Designing a minibinder against an N-acetyltransferase domain

The target is an N-acetyltransferase domain-containing protein, or possibly just one domain of it, and the binder is a helical miniprotein of 63 residues.

Target sequence: MSPSLTVARIAARQGDVFRELRTASLREAPYAFGDTLEETLSADATTFDAKAALNAASTTSTTFILYTEGHPAGLIDACFDDTLARRAFVSDLWVAPAVRHLRGGELLVNTASEWLALGGATEVYAWIADSNRNAMRFYERLGFGPTGDHRPTARAQNQWETQLVRHVTSASAPPAG

Starting binder: MSLLEKFRQYLKENYKDPEGAKKLYKGFLKIEKEGNGDYSFKVVREFIEVLEEFIEELEKESR

Co-folded model of the target and the binder:
Amino acid sequence: MSPSLTVARIAARQGDVFRELRTASLREAPYAFGDTLEETLSADATTFDAKAALNAASTTSTTFILYTEGHPAGLIDACFDDTLARRAFVSDLWVAPAVRHLRGGELLVNTASEWLALGGATEVYAWIADSNRNAMRFYERLGFGPTGDHRPTARAQNQWETQLVRHVTSASAPPAG
Amino acid sequence: MSLLEKFRQYLKENYKDPEGAKKLYKGFLKIEKEGNGDYSFKVVREFIEVLEEFIEELEKESR
Repeated sequence: MSPSLTVARIAARQGDVFRELRTASLREAPYAFGDTLEETLSADATTFDAKAALNAASTTSTTFILYTEGHPAGLIDACFDDTLARRAFVSDLWVAPAVRHLRGGELLVNTASEWLALGGATEVYAWIADSNRNAMRFYERLGFGPTGDHRPTARAQNQWETQLVRHVTSASAPPAG
Repeated sequence: MSLLEKFRQYLKENYKDPEGAKKLYKGFLKIEKEGNGDYSFKVVREFIEVLEEFIEELEKESR
């Protein structure tokens, strides 16, 4: 019998869980310029408390946490961009290596997409580092494709990101109007 | 209950003295300062204003 996976929206008092998962995700990332990432890893615990409180309640941003057998094992952020297009994004997906084979990343992306769709999104966007071939293949397997947009990453010189998009539908409720 | 009313209730249940609330406040100020796309500026500002009012109430009660 496979371990159970669940996804739930972050609770306001889960700043410590948020911090632990983000720290684990940053430790796994390759560190061509580790000093810059180490500065990010030392982010103040109060910032994570504030992010948890905000993302537990906001209608424009949130965080979902993946649980395996009740233990936190991954996360994803979702938000609506404040520009005129009000594009919906997912970002900062991470799943612990030990449970990565259990399709938790797919569950996280789909749960975040459903939340964005309930907020009015018809498309979900992601910026994926060009150097992260595994993430690129993962998102493409889920039906994301390139928009043609690219940007430099703020993290490191000569690093680029590619924007991907997937159409989302409100599967249970096409409103008659 | 509105978004801001839920946040105010959360503060009342979890922050009994001004020092803890001020630490949370500094966290929100950092989110506002970094301001680079993950969070709505208007929503962050609304939470900050509620938190400022809450801290003032706590400081009055501690006198």

The site centres on a target helix running through T46, A50, K51, A53, L54 and A57. Beyond it lies a polar loop, S58 to T60, with strand residues and other loops around the edges. Every structure and outcome here reflects a model's prediction, and none is a lab measurement.

Each mutant is built from and compared with the reference, the best design so far. Edits always name binder residues.

1. Y10->W and V43->S come together. Binder Y10, in helix 1, rests against target A12, while V43, in helix 3, grazes target L54, S58 and T60. With these edits, the model suggests, the binder may well bind less avidly. W10 reaches target A53 as well as A12, but S43 has no lasting contact. The pose shifts: binder N14 gains a hydrogen bond to target R13, and binder Y39 leaves target L54 and S61. Either edit could be responsible, and neither is kept.

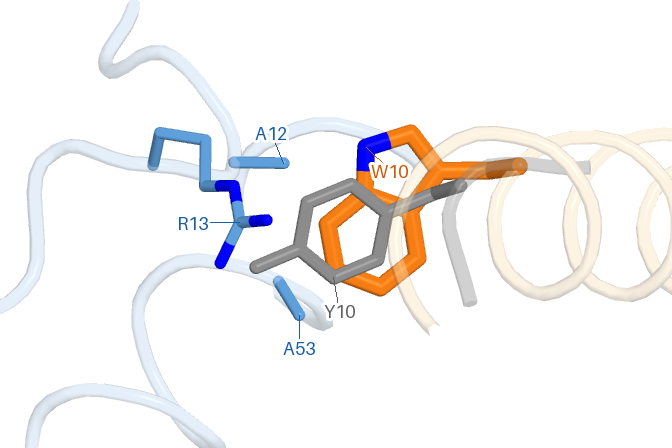
Y10->W near target A12, R13 and A53, with the old side chain gray, the new one orange and target residues blue. Only one of the repeated predictions is pictured each time, with dashes for its possible hydrogen bonds; the description keeps to bonds found in a majority of the models.

2. E13->R reverses a charge in helix 1, at a position with no consistent target contact. My reading of the prediction is that this edit greatly weakens binding. The model can no longer place the binder with confidence. No direct contact of the glutamate explains this, though the new positive charge may be repelled by the target's own R13 nearby.

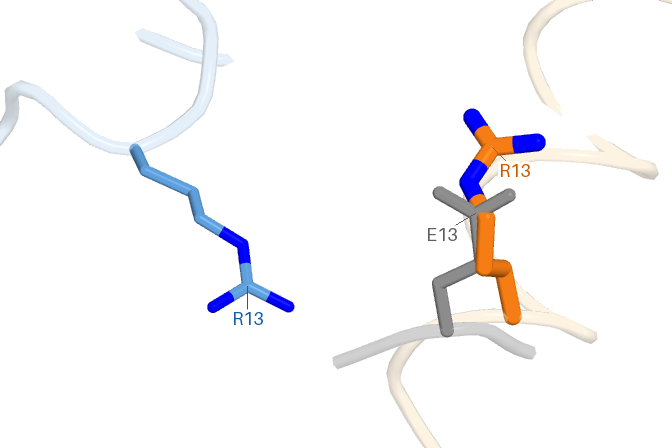
The binder's E13->R edit beside target R13.

3. I31->V trims a carbon from a helix 2 side chain that lies against target A50 and K51. When you put this edit into the binder, predicted affinity roughly holds. Valine still meets target K51 but not A50, and binder K23 comes off target T46. Those two lost contacts seem to matter little, but with no gain, the reference keeps its isoleucine.

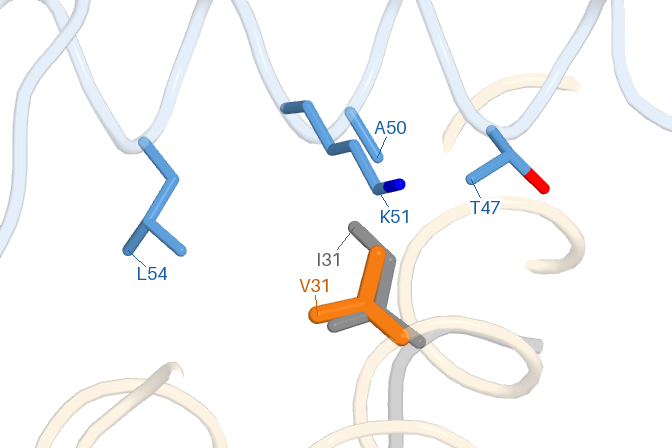
I31->V with target T47, A50, K51 and L54.

4. G27->M adds a long side chain to helix 2, where glycine just brushes target T46, T47 and A50. Introducing it sharply decreases computed affinity, and no reliable pose emerges. Having no side chain, glycine probably lets the binder and target helices approach closely, leaving no room for methionine.

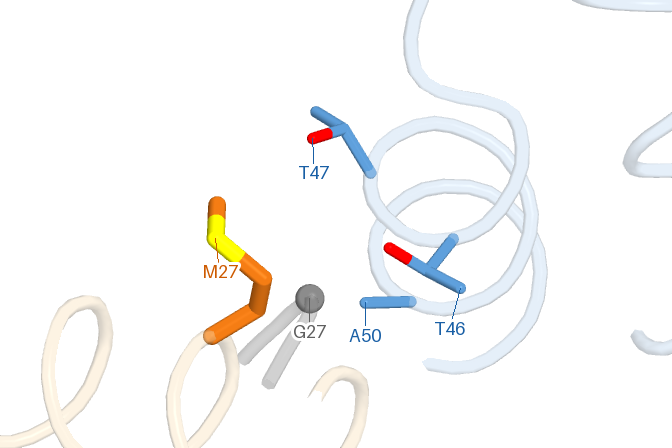
G27->M facing target T46, T47 and A50.

5. G27->H and F28->I change that same glycine and its neighbour, whose ring sits on target A50 and L54. With this pair, the binder is predicted to bind far less avidly. Its placement becomes uncertain. Histidine may crowd the target helix as methionine seems to, and isoleucine may cover less surface than the ring, but this mutant cannot separate the two.

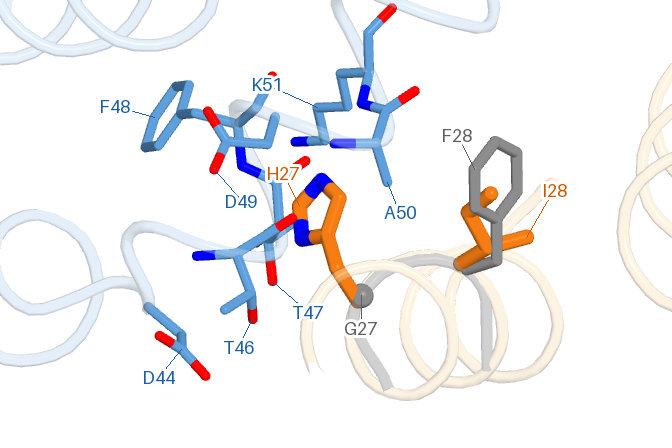
G27->H and F28->I, overlaid on the reference pose, with target residues including T46, T47, A50 and K51.

6. F28->D, on its own, swaps the ring over target A50 and L54 for a short acid. Going by the model, my guess is that this weakens binding severely. No convincing complex forms. Aspartate would both remove hydrophobic packing and bring a charge against nonpolar side chains that cannot make up for the water it sheds.

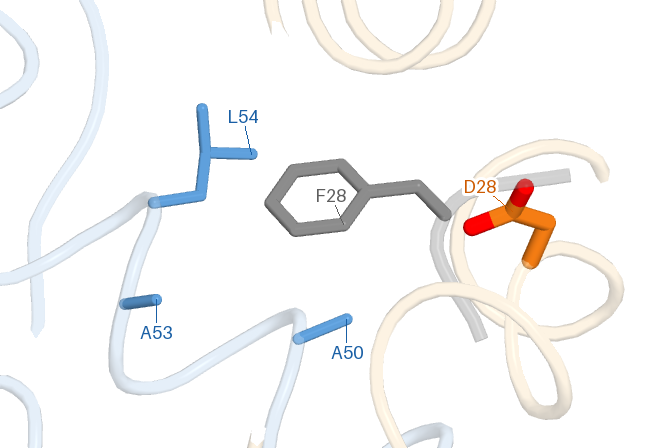
F28->D, overlaid on the reference pose, with target A50, A53 and L54.

7. V43->Y enlarges the helix 3 valine that lightly touches target L54, S58 and T60. When you put tyrosine here, expected affinity falls steeply, and the model settles on no dependable pose. A light contact need not mean spare room: the gap that takes valine is probably too small for an aromatic ring.

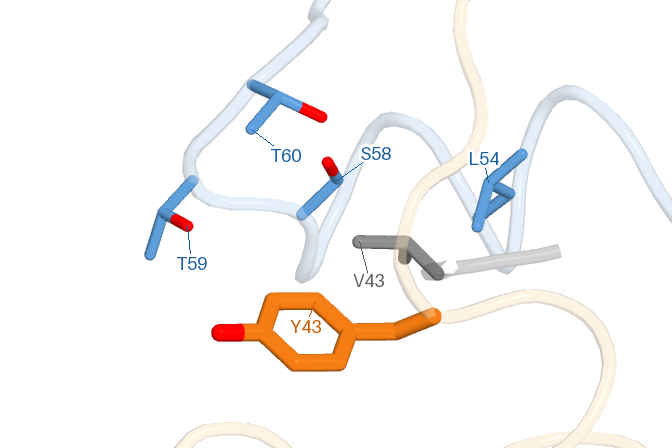
V43->Y beside target L54, S58, T59 and T60.

8. K23->L and K30->A remove two lysines from helix 2. The first leans on target T46, and the second forms a salt bridge with target D44. Introducing both edits greatly lowers predicted affinity and leaves the pose in doubt. The I31->V mutant loses the T46 contact at little cost, which casts suspicion on the missing salt bridge, but neither lysine is tested alone.

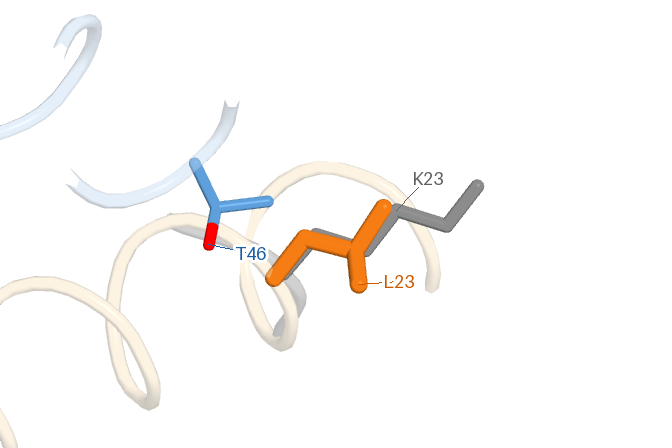
K23->L, overlaid on the reference pose, with target T46.

9. F47->I replaces a helix 3 ring that presses on target L54. With this edit, the modelled binder may well bind much less avidly. It has no well-defined position on the target. Being hydrophobic is apparently not enough here, as the shorter, branched isoleucine may fail to reach the target or to support the binder's own core.

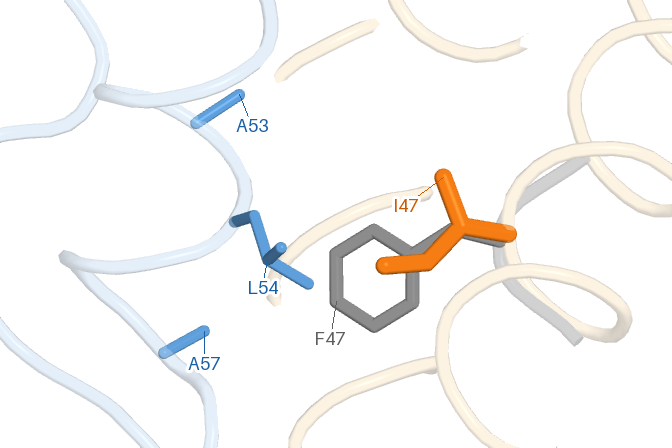
F47->I, overlaid on the reference pose, with target A53, L54 and A57.

10. N14->S shortens a polar helix 1 residue that has no stable partner on the target. My guess from the prediction is that this strengthens binding. S14 hydrogen-bonds to target R13, and binder E13 gains a salt bridge to the same arginine. The smaller side chain may let the arginine settle within reach of both, which also fits the result for E13->R. This mutant becomes the reference.

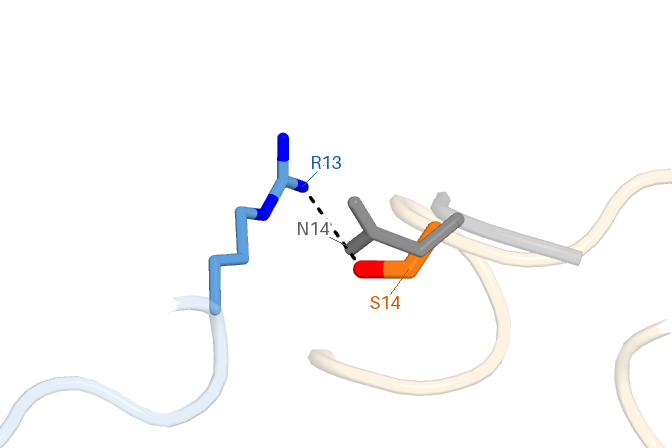
N14->S next to target R13.

11. Y39->K changes a tyrosine in the loop between helices 2 and 3, where it lies against target L54 and S61. When you put lysine there, computed affinity plunges, and no trustworthy pose remains. A flexible, charged chain is probably a poor substitute for a broad ring on leucine, and nearby target K51 may repel it.

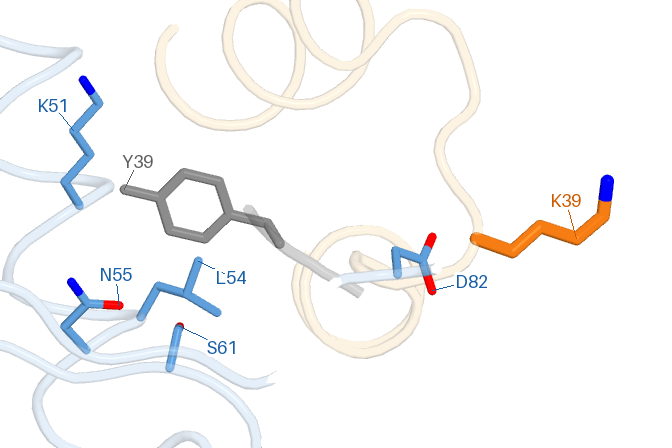
Y39->K, overlaid on the reference pose, with target K51, L54, N55, S61 and D82.

12. L24->A and F41->V shrink two hydrophobic residues. Binder L24, in helix 2, covers target D49 and A50, while F41, in helix 3, makes a backbone hydrogen bond to target D82. Introducing the pair cuts predicted affinity heavily, and the binder cannot be placed reliably. Alanine may leave a gap over the target helix, or valine may disturb the start of helix 3, and both could contribute.

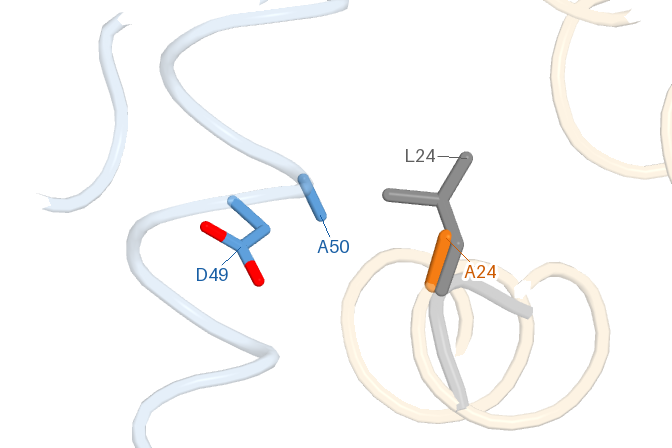
L24->A, overlaid on the reference pose, with target D49 and A50.

13. G37->E and D38->N alter the binder's loop. G37 shares a backbone-to-backbone hydrogen bond with target D82, and D38 only skims target S61 and C79. With these edits, the binder is expected to bind more avidly. E37 trades the backbone bond for a salt bridge with target R151, and N38 rests on target C79. Moving the negative charge one position along plausibly gives it a better partner, though the credit belongs to the pair. Both edits join the reference.

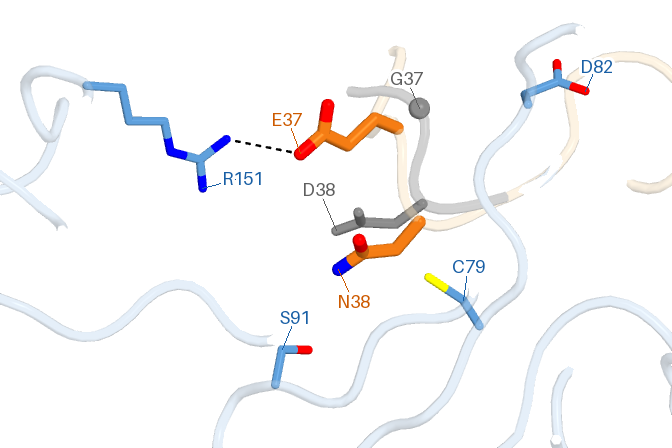
G37->E and D38->N with target C79, D82, S91 and R151.

14. E37->P and F41->K replace the glutamate paired with target R151 and the phenylalanine whose backbone bonds to target D82. I read the prediction as much weaker binding. P37 only grazes target D82, and K41 holds no regular contact. Binder Y39 gains packing and a hydrogen bond with target N55, while binder I31 slips off target K51. The lost salt bridge, a stiffened loop and the missing ring are all possible causes.

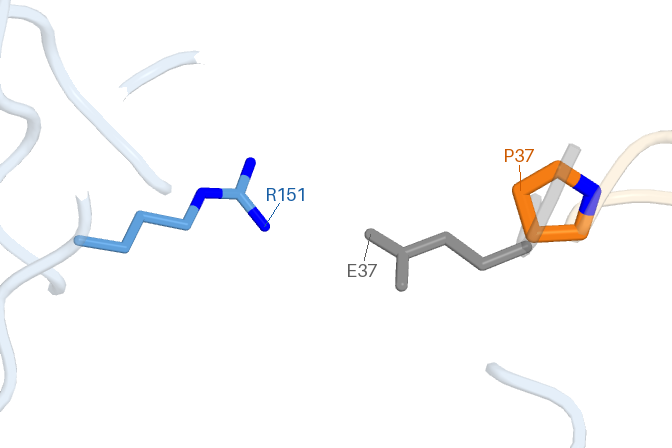
E37->P near target R151.

15. L3->E puts an acid near the start of helix 1, where leucine now rests on target A57. When you make this edit, predicted affinity rises sharply. E3 lies against target S58 and hydrogen-bonds to S58 and T59, including the T59 backbone. Elsewhere, binder N38 and S40 gain hydrogen bonds to target S91 and D82 respectively, and binder V43 settles on target T60, although binder Y39 leaves target S61. A loop offering hydroxyls and backbone amides likely suits a carboxylate much better than a leucine. The edit is carried forward.

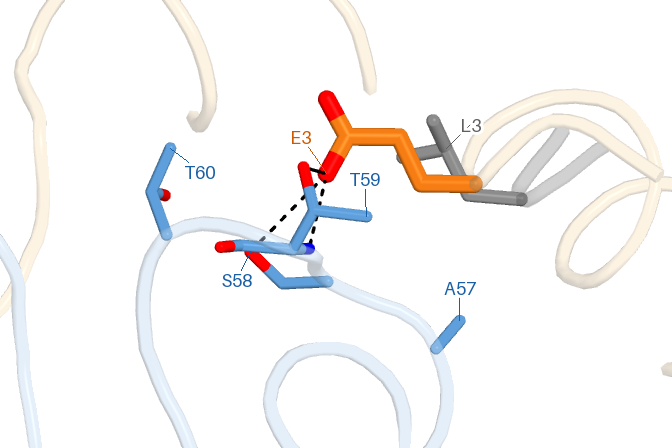
L3->E with target A57, S58, T59 and T60.

16. N38->T changes the loop asparagine, which in the current reference hydrogen-bonds to target S91 and D92. Introducing threonine leaves modelled affinity about unchanged. T38 sits against target C79 instead, so packing may compensate for the lost bonds, or those bonds may be worth little. The reference retains N38.

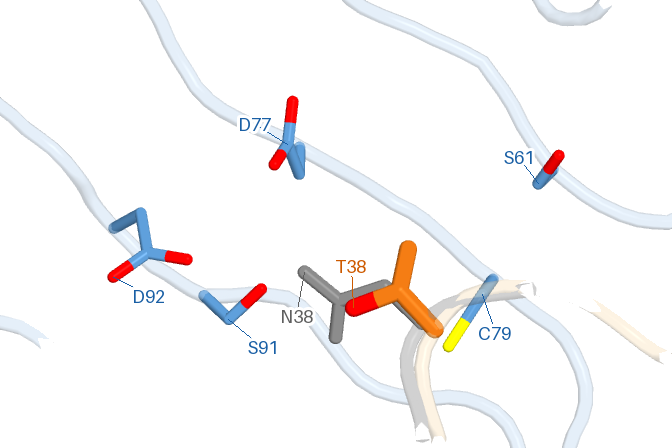
N38->T among target S61, D77, C79, S91 and D92.

17. V43->E places an acid where valine rests on target T60. With this edit, the prediction goes, the binder may well bind less avidly. Yet E43 packs and hydrogen-bonds with target S58 and T60, and bonds to the T59 backbone. Binder E3, K23 and N38 also pick up contacts with target A57, T46 and S61 respectively. Against that, the hydrogen bonds from binder N38 to target S91 and from binder S40 to target D82 disappear, as does binder Y39's packing on target K51. These losses, or the cost of burying a second acid by the same loop, may outweigh the gains. Valine stays.

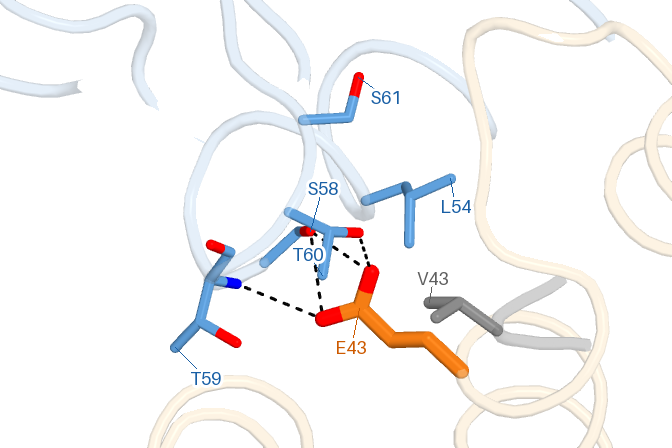
V43->E with target L54, S58, T59, T60 and S61.

18. L24->V and F47->L are both swaps to smaller hydrophobic residues. Binder L24 lies over target D49 and A50, and binder F47 over target L54 and A57. My guess, following the model, is that the pair weakens binding drastically. No clear pose survives. Their effects cannot be separated, but the result agrees with the earlier mutants that shrink these positions, suggesting that side chain size and shape matter along this helix.

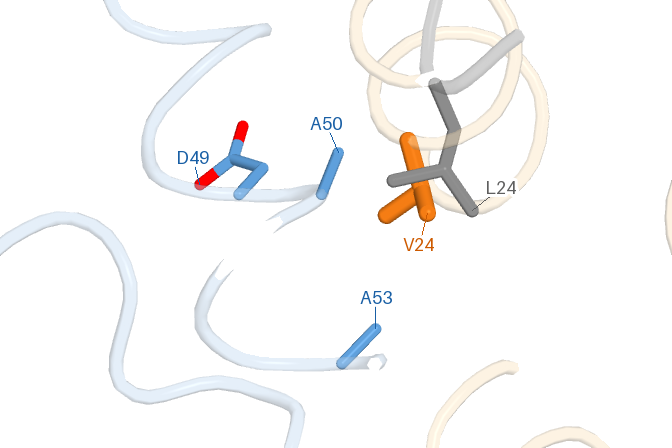
L24->V beside target D49, A50 and A53.

The best design overall is mutant 15, which carries L3->E, N14->S, G37->E and D38->N. It is predicted to bind far better than the start, and its interface is modelled with confidence.

Final binder: MSELEKFRQYLKESYKDPEGAKKLYKGFLKIEKEGNENYSFKVVREFIEVLEEFIEELEKESR

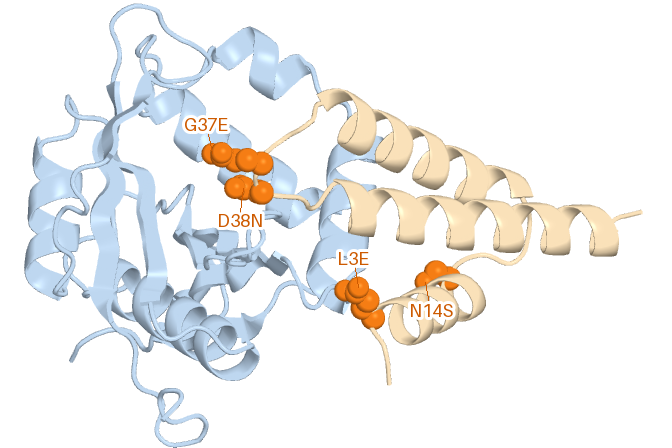
The final complex, with the target pale blue, the binder pale orange and side chains that differ from the start as orange spheres.

So what does this target want? The predictions favor a closely fitted hydrophobic surface over the target helix around A50 and L54. The binder supplies it with aromatic rings at F28, Y39 and F47, and probably with L24, which is only edited in pairs. Binder position 27 does best as glycine and position 43 as a compact valine, while position 31 accepts isoleucine or valine.

Around that core, they favor polar side chains matched to the target's. On the binder, that means glutamate at 3 for the target's S58 and T59, glutamate at 13 and serine at 14 for its R13, and glutamate at 37 for its R151, with a neutral asparagine or threonine at 38. Binder S40 and the backbone of F41 hold target D82.

The predictions argue against bulk at binder positions 27 and 43, smaller or charged replacements for the core rings, arginine at 13, and removing K23 and K30 together. They also disfavor glutamate at 43, despite the hydrogen bonds it makes.